The target was a bacterial CENP-V/GFA domain-containing protein, or possibly one domain of it: MTLKGSCACGEVSYQITDPLKLVGNCHCSICRKTHGAAYVTWGIIAPGQFRWVTGEDAVVHRESSPGRTRCFCGKCGSPLASAHEGKVGEIVVGTLDDHPGSGPGEHIFVASKAPWHEITDNLPQHPEWPPGFTP

The starting design was an 89-residue minibinder: GKIDISSPEKIQEFMKKLYKELFKKYGPDKFDPENFENQEEEIEAMAKAGKEVMPDYSEEELREAIAKFLDNPYAYIWRFAFVAQLRKN

Modelled complex:
């Protein structure tokens, strides 16, 4: 069970061993702005599932909040992953080259949802983090 | 048991206390999940150490709370963010 992903220009690639733990849509303003999108579909993984395969030297790491960095291709700008204390905890599902096996199961940070976007599915919606995960 | 595991909020409340005590005694890296071959080894190690730092709880109660916490897909993201916050302070 190996999922492969890459940036738009092909310079950076990565792989995920084992299935994703969850696929979810984040509507927070940082996600919307850093991706230029109504929301970002994240694939959540456990420690040790992720590795860069090619082009790791081209990956740019940008701290977006204390201890969290966003990883993107320095050549084409594709956002690829987010890391916590240097460990990748989620990947941008849109950069997968393989089918992740499931679509999104929930929406988070809907309190920050773009006012021009309408959620039309029946998935659970959380105003911020899911219950029990507020810092 | 004494540990309230009735909701994700109660489990998180307990896990904040546990991580603070473990971090205080053993440092931030001792229970990094990458130090363990699998999640079961991680849970067992945390429960044993947890008994040392929080002796009012049994190892079995600690194991159950930790396992239930780590079963949640968001648990590791939250854990790393919380530990990062503790390092900063």
């Amino acid at each position: 069970m190996t999922l492969k992903g890459s940036c738009a220009c092909g310079e950076v690639s990565y792989q995920i061993t084992d299935p994703l733990k969850l696929v979810g849509n984040c509507h927070c303003s940082i996600c919307r702005k850093t991706h230029g999108a109504a929301y970002v579909t994240w694939g959540i993984i456990a420690p040790g599932q992720f590795r860069w395969v090619t082009g790791e030297d081209a990956v740019v790491h940008r701290e977006s909040s204390p201890g969290r960095t966003r990883c993107f291709c320095g050549k084409c700008g594709s956002p690829l992953a987010s890391a916590h204390e240097g460990k990748v905890g989620e990947i941008v599902v849109g950069t997968l080259d393989d089918h992740p096996g499931s679509g999104p199961g929930e929406h988070i940070f809907v309190a920050s949802k773009a006012p021009w976007h309408e959620i039309t599915d029946n998935l659970p919606q959380h105003p911020e983090w899911p219950p029990g995960f507020t810092p | 048991g004494k540990i309230d595991i009735s909701s994700p909020e109660k489990i998180q409340e307990f896990m904040k206390k546990l991580y603070k005590e473990l971090f205080k005694k053993y440092g931030p890296d001792k229970f990094d999940p990458e130090n363990f071959e699998n999640q079961e080894e991680e849970i067992e190690a945390m429960a044993k150490a947890g008994k040392e730092v929080m002796p009012d709880y049994s190892e079995e109660e600690l194991r159950e709370a930790i396992a239930k916490f780590l079963d949640n897909p968001y648990a590791y993201i939250w854990r790393f963010a919380f530990v990062a916050q503790l390092r900063k302070n």

All structures and binding outcomes here were computed, and none was measured in an assay.

The site combined target strand residues, including L22, I44, H84 and K87, with loops carrying P47, E85, E106 and the stretch from W129 to P135. The binder met it mainly with helix 4: Y74 lay among L22, I44, W129, P130 and F133 and hydrogen-bonded to E106, while R87 formed a salt bridge with E85. Binder helix 1 reached the target's G132, and the binder loop from D32 to E34 met P47 and K87.

## Variant 1: Y76I

Following Y76I, predicted affinity decreased relative to the starting design. The helix 4 tyrosine had rested against the target's P47, whereas isoleucine touched I44 instead. An aromatic ring stacks well on proline, and the new contact apparently did not replace that.

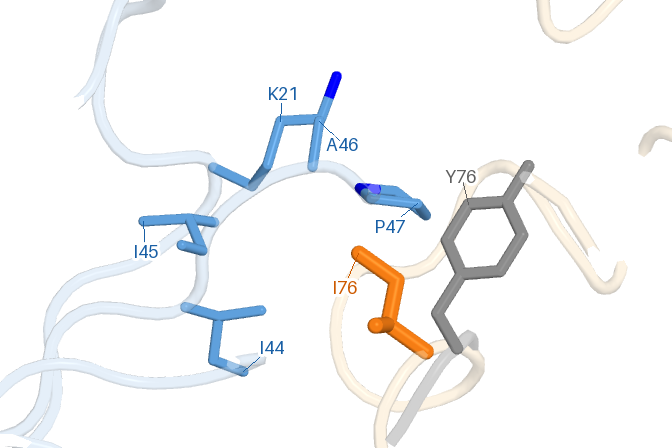
Y76I near target I44 and P47, with the old side chain gray, the new one orange and target residues blue. Dashes in these pictures mark polar contacts in a single prediction; the text counts only contacts that most of the models share.

## Variant 2: I77G

The I77G variant was a weaker predicted binder than the starting design. Isoleucine, on helix 4, had contacted the target's I44 and H84, and glycine only grazed H84. The swap probably cost both nonpolar contact and helix stability.

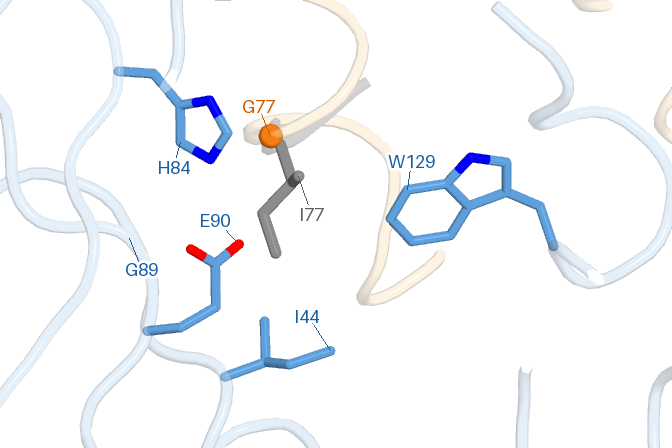
I77G with target I44 and H84.

## Variant 3: I77F

For I77F, the prediction was reduced binding. The model could not place this variant reliably, so there were no new contacts to interpret. The ring may have been too bulky for the space beside the target's I44 and H84.

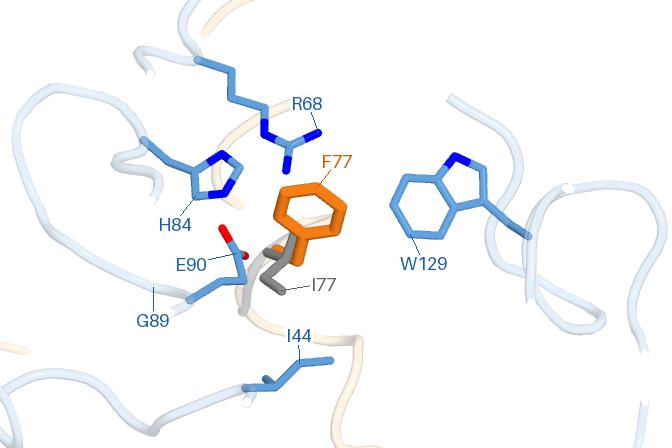
I77F with target I44, H84 and W129.

## Variant 4: F80R/A81L

When F80R/A81L went into helix 4, predicted affinity rose. Arginine gave up phenylalanine's contact with the target's P47, kept H84, E85 and K87, and added a salt bridge to E85. Alanine had made no lasting contact, but leucine reached the target's G67, H84, W129 and P135. Binder I77 also shifted from H84 to E90 and W129.

Charge pairing and extra nonpolar contact could each have helped, but the swaps were not tested separately. Both were carried forward in the best design so far.

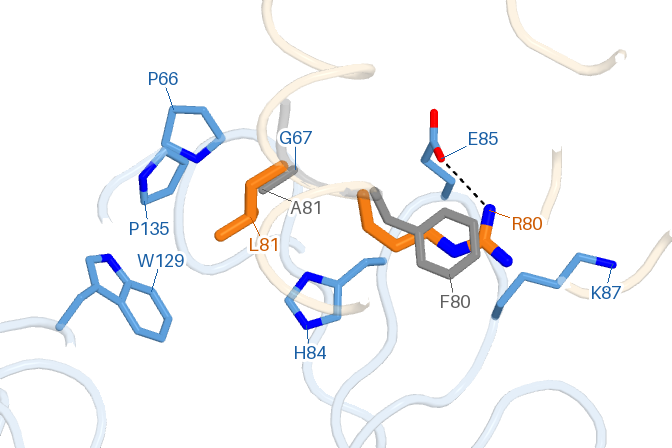
F80R/A81L with target G67, H84, E85, W129 and P135.

## Variant 5: Y19F

The computed affinity of Y19F came out behind the best design so far. Neither ring at this helix 1 position made steady contact with the target. Elsewhere, binder R79 lost a salt bridge to the target's E85 and binder F69 lost F133, so removing the hydroxyl may have acted indirectly, through the binder's fold.

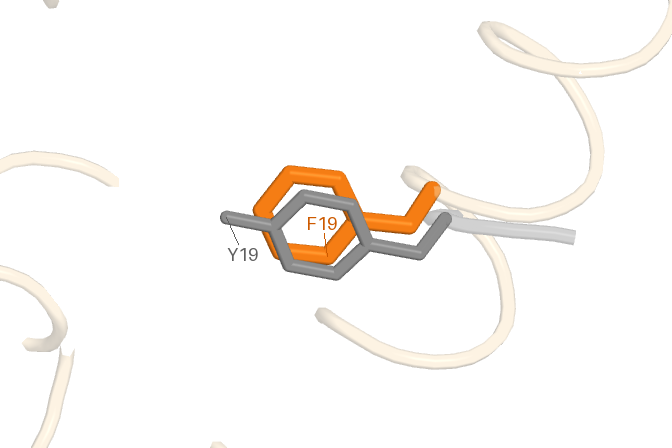
Y19F, with no target residue near enough to draw.

## Variant 6: E9D

Predicted binding of E9D was essentially indistinguishable from that of the best design so far. The helix 1 glutamate had only brushed the target's P131 and G132, while aspartate hydrogen-bonded to the G132 backbone. Binder E34 lost a salt bridge to the target's K87, and binder W78 a hydrogen bond to T134, perhaps cancelling any gain. The swap was not kept.

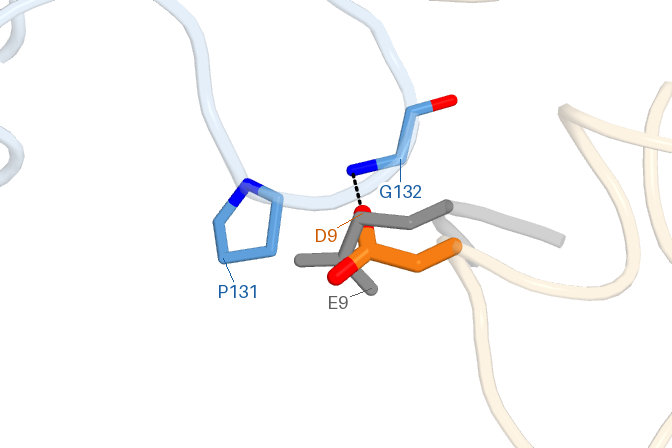
E9D with target P131 and G132.

## Variant 7: I77P

Following I77P, predicted affinity decreased sharply. Isoleucine had touched the target's I44, E90 and W129, and proline retained only I44. Proline also lacks the backbone NH used in helical hydrogen bonding, and a disturbed helix 4 would fit the contacts lost by neighbouring W78, R79 and R80.

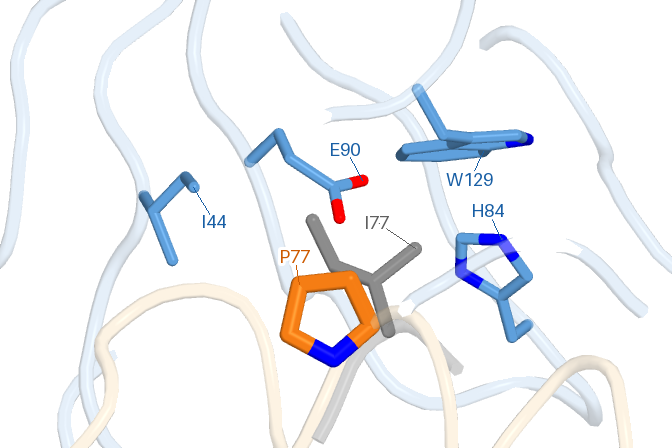
I77P with target I44, E90 and W129.

## Variant 8: P33E

The P33E variant was a weaker predicted binder than the best design so far. Glutamate kept this loop position's contact with the target's P47 and added a salt bridge to K87. However, binder Y74 lost the target's I108 and binder I77 lost W129. Proline's rigidity may have been worth more than the charge pair.

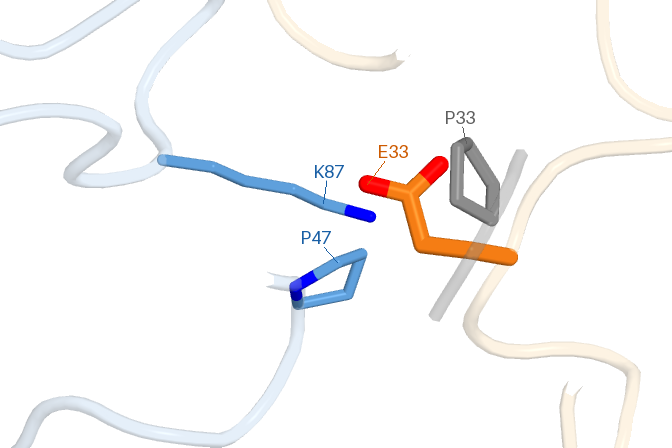
P33E with target P47 and K87.

## Variant 9: V83T

For V83T, the prediction was about the same binding. Both residues touched the target's E85 from helix 4. Threonine has nearly the shape of valine, and its hydroxyl brought no evident benefit, so valine stayed.

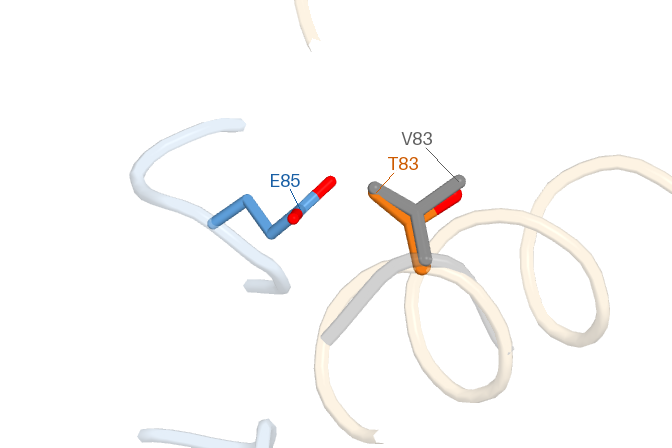
V83T with target E85.

## Variant 10: E9F/F69W

With E9F/F69W in the binder, predicted affinity fell. Phenylalanine at position 9 only skimmed the target's G132. On helix 3, F69 had lain against the target's F133, but tryptophan lost it and made only glancing contact with G132. Binder N72 lost F133 too. Weaker coverage of that ring is a plausible cause, though neither swap was isolated.

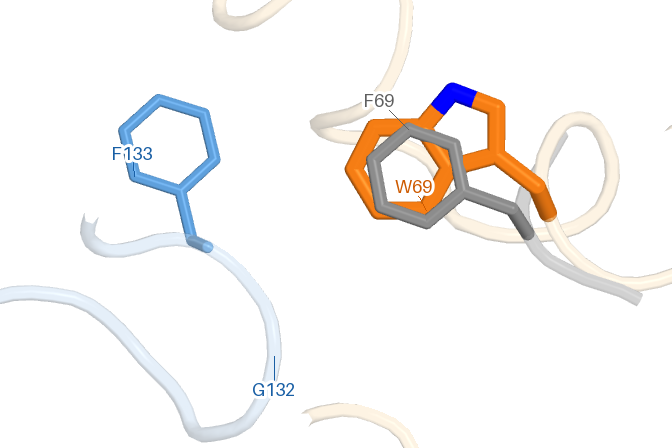
F69W with target G132 and F133.

## Variant 11: Q12R/R87Y

The modelled affinity of Q12R/R87Y came out far behind the best design so far. On helix 1, R12 kept contact with the target's G132 and hydrogen-bonded to the T134 backbone. On helix 4, Y87 made no lasting contact, forfeiting arginine's salt bridge to the target's E85, and binder R79 lost its bridge as well. The missing charge pairs may have mattered, but R12 could also have contributed.

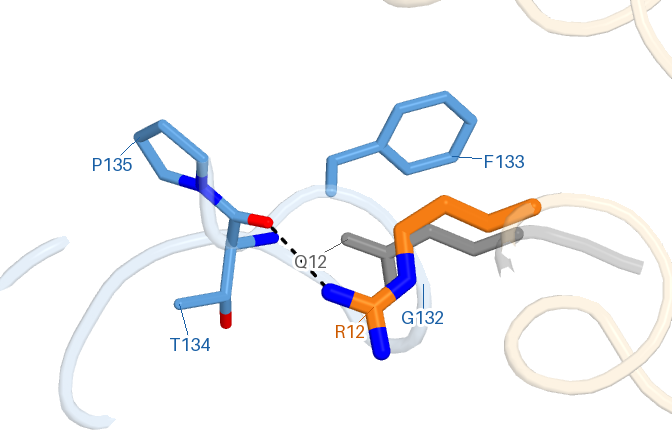
Q12R with target G132 and T134.

## Variant 12: I77Q

Predicted binding of I77Q was far inferior to that of the best design so far. Glutamine touched the target's H84 and E90 but gave up the hydrophobic I44 and W129. With glycine, phenylalanine and proline also scoring poorly, the position seemed to need a medium-sized nonpolar side chain compatible with a helix.

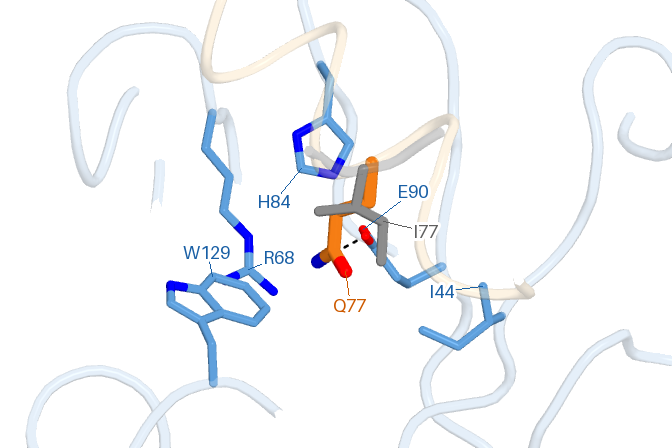
I77Q with target I44, H84, E90 and W129.

## Variant 13: P33L/R79H

Following P33L/R79H, predicted affinity decreased steeply. Leucine preserved the binder loop's contact with the target's P47. Histidine, shorter than arginine and mostly neutral, lost the salt bridge from helix 4 to the target's E85. Either that or a looser loop could have been responsible.

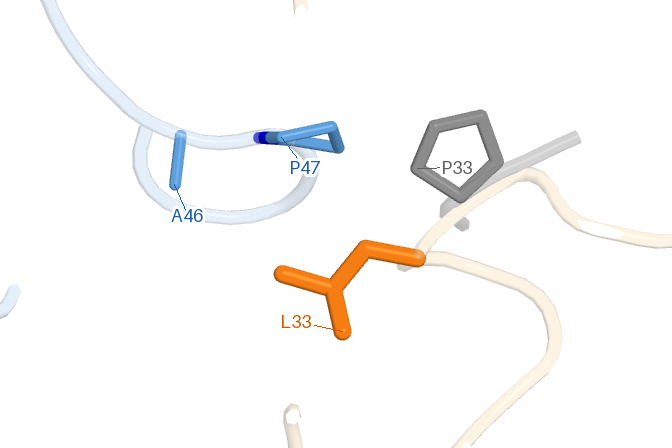
P33L with target A46 and P47.

## Variant 14: N72F/A75Q

The N72F/A75Q variant was a much weaker predicted binder than the best design so far. Binder N72, just before helix 4, had touched the target's F133, and A75 had lain at the edge of that ring. Larger side chains may have crowded it, but the modelled complex was too uncertain to say.

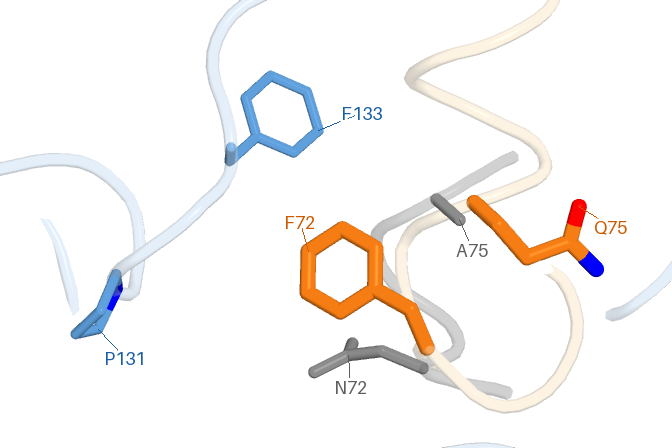
N72F/A75Q with target P131 and F133.

## Variant 15: Q12G

For Q12G, the prediction was enhanced binding. Glycine kept little of glutamine's contact with the target's G132, but its helix 1 neighbours gained: P8 and E9 met the target's P131, and K16 hydrogen-bonded to the T134 backbone. Removing the side chain probably let the helix settle against this loop, despite glycine's usual cost in a helix. The swap was carried forward.

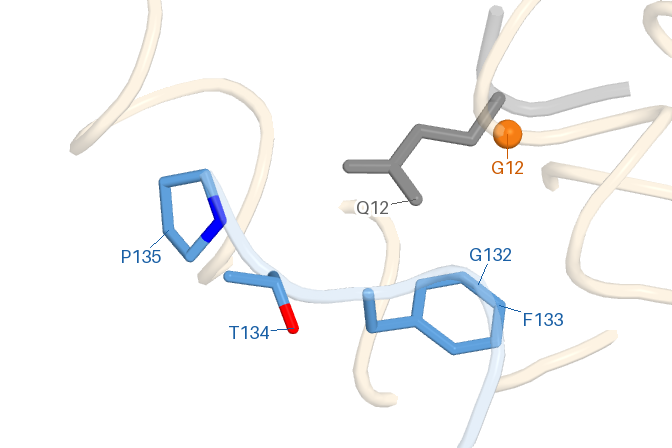
Q12G with target G132, F133 and T134.

## Variant 16: M46L

When M46L was added to binder helix 2, predicted affinity rose. Neither residue made steady contact with the target, and binder E34 actually lost its salt bridge to the target's K87, so the contacts did not explain the gain. Leucine may have fitted better within the binder. It joined the best design so far.

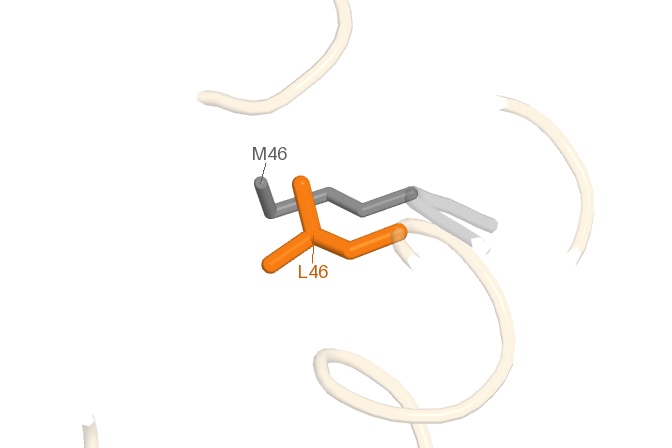
M46L, with no target residue near enough to draw.

## Variant 17: G12Q

The computed affinity of G12Q came out behind the best design so far. The restored glutamine touched the target's G132 and hydrogen-bonded to its backbone, but binder P8 lost P131, and binder K16 lost T134 and P135. This supported the idea that a side chain here kept its neighbours off the target loop.

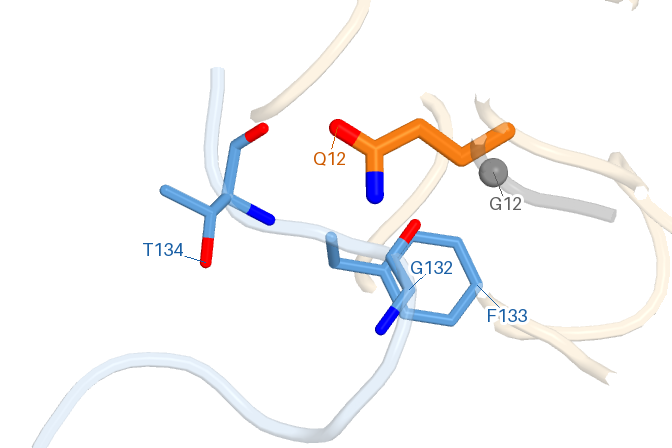
G12Q with target G132 and T134.

## Variant 18: L81F

Predicted binding of L81F was inferior to that of the best design so far. Phenylalanine kept leucine's contacts with the target's W129 and P135, but exchanged G67 for R68 and H84. The larger, flat ring presumably fitted this space less well.

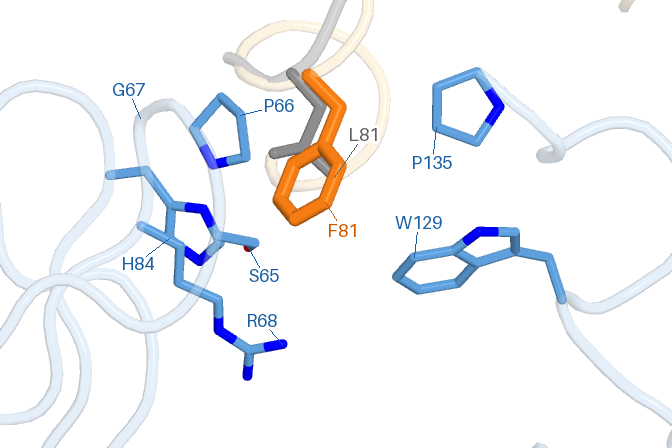
L81F with target G67, R68, H84, W129 and P135.

## What the predictions favored

The best design overall carried Q12G/M46L/F80R/A81L, and its predicted binding was far better than the start's, with a confidently modelled interface: GKIDISSPEKIGEFMKKLYKELFKKYGPDKFDPENFENQEEEIEALAKAGKEVMPDYSEEELREAIAKFLDNPYAYIWRRLFVAQLRKN

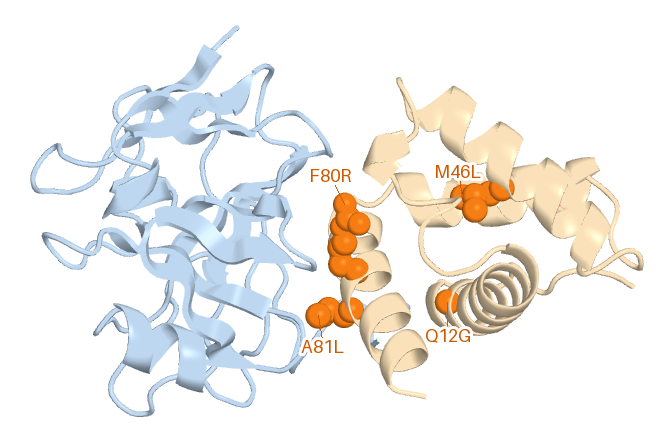
The final complex, with the target pale blue, the binder pale orange and side chains that differ from the start as orange spheres.

Helix 4 carried most of the interface. The predictions favored isoleucine at binder position 77 against the target's I44 and W129, leucine over phenylalanine at 81 beside W129 and P135, and tyrosine at 76 against P47. Binder Y74 and W78 covered the target's F133 and nearby residues, though neither was varied. Binder arginines 79, 80 and 87 all paired with the target's E85, a pattern the predictions supported, although each was changed only alongside another swap.

Beyond that helix, the predictions favored glycine at binder position 12 next to the target's P131 to P135 loop, proline at 33 against P47, and Y19 and L46 away from the interface. They argued against the polar, aromatic and helix-breaking replacements tried at 77 and, more tentatively, against extra bulk around the target's F133. A new hydrogen bond or salt bridge brought no predicted gain at positions 9, 12 or 33, where it came with losses at other binder residues.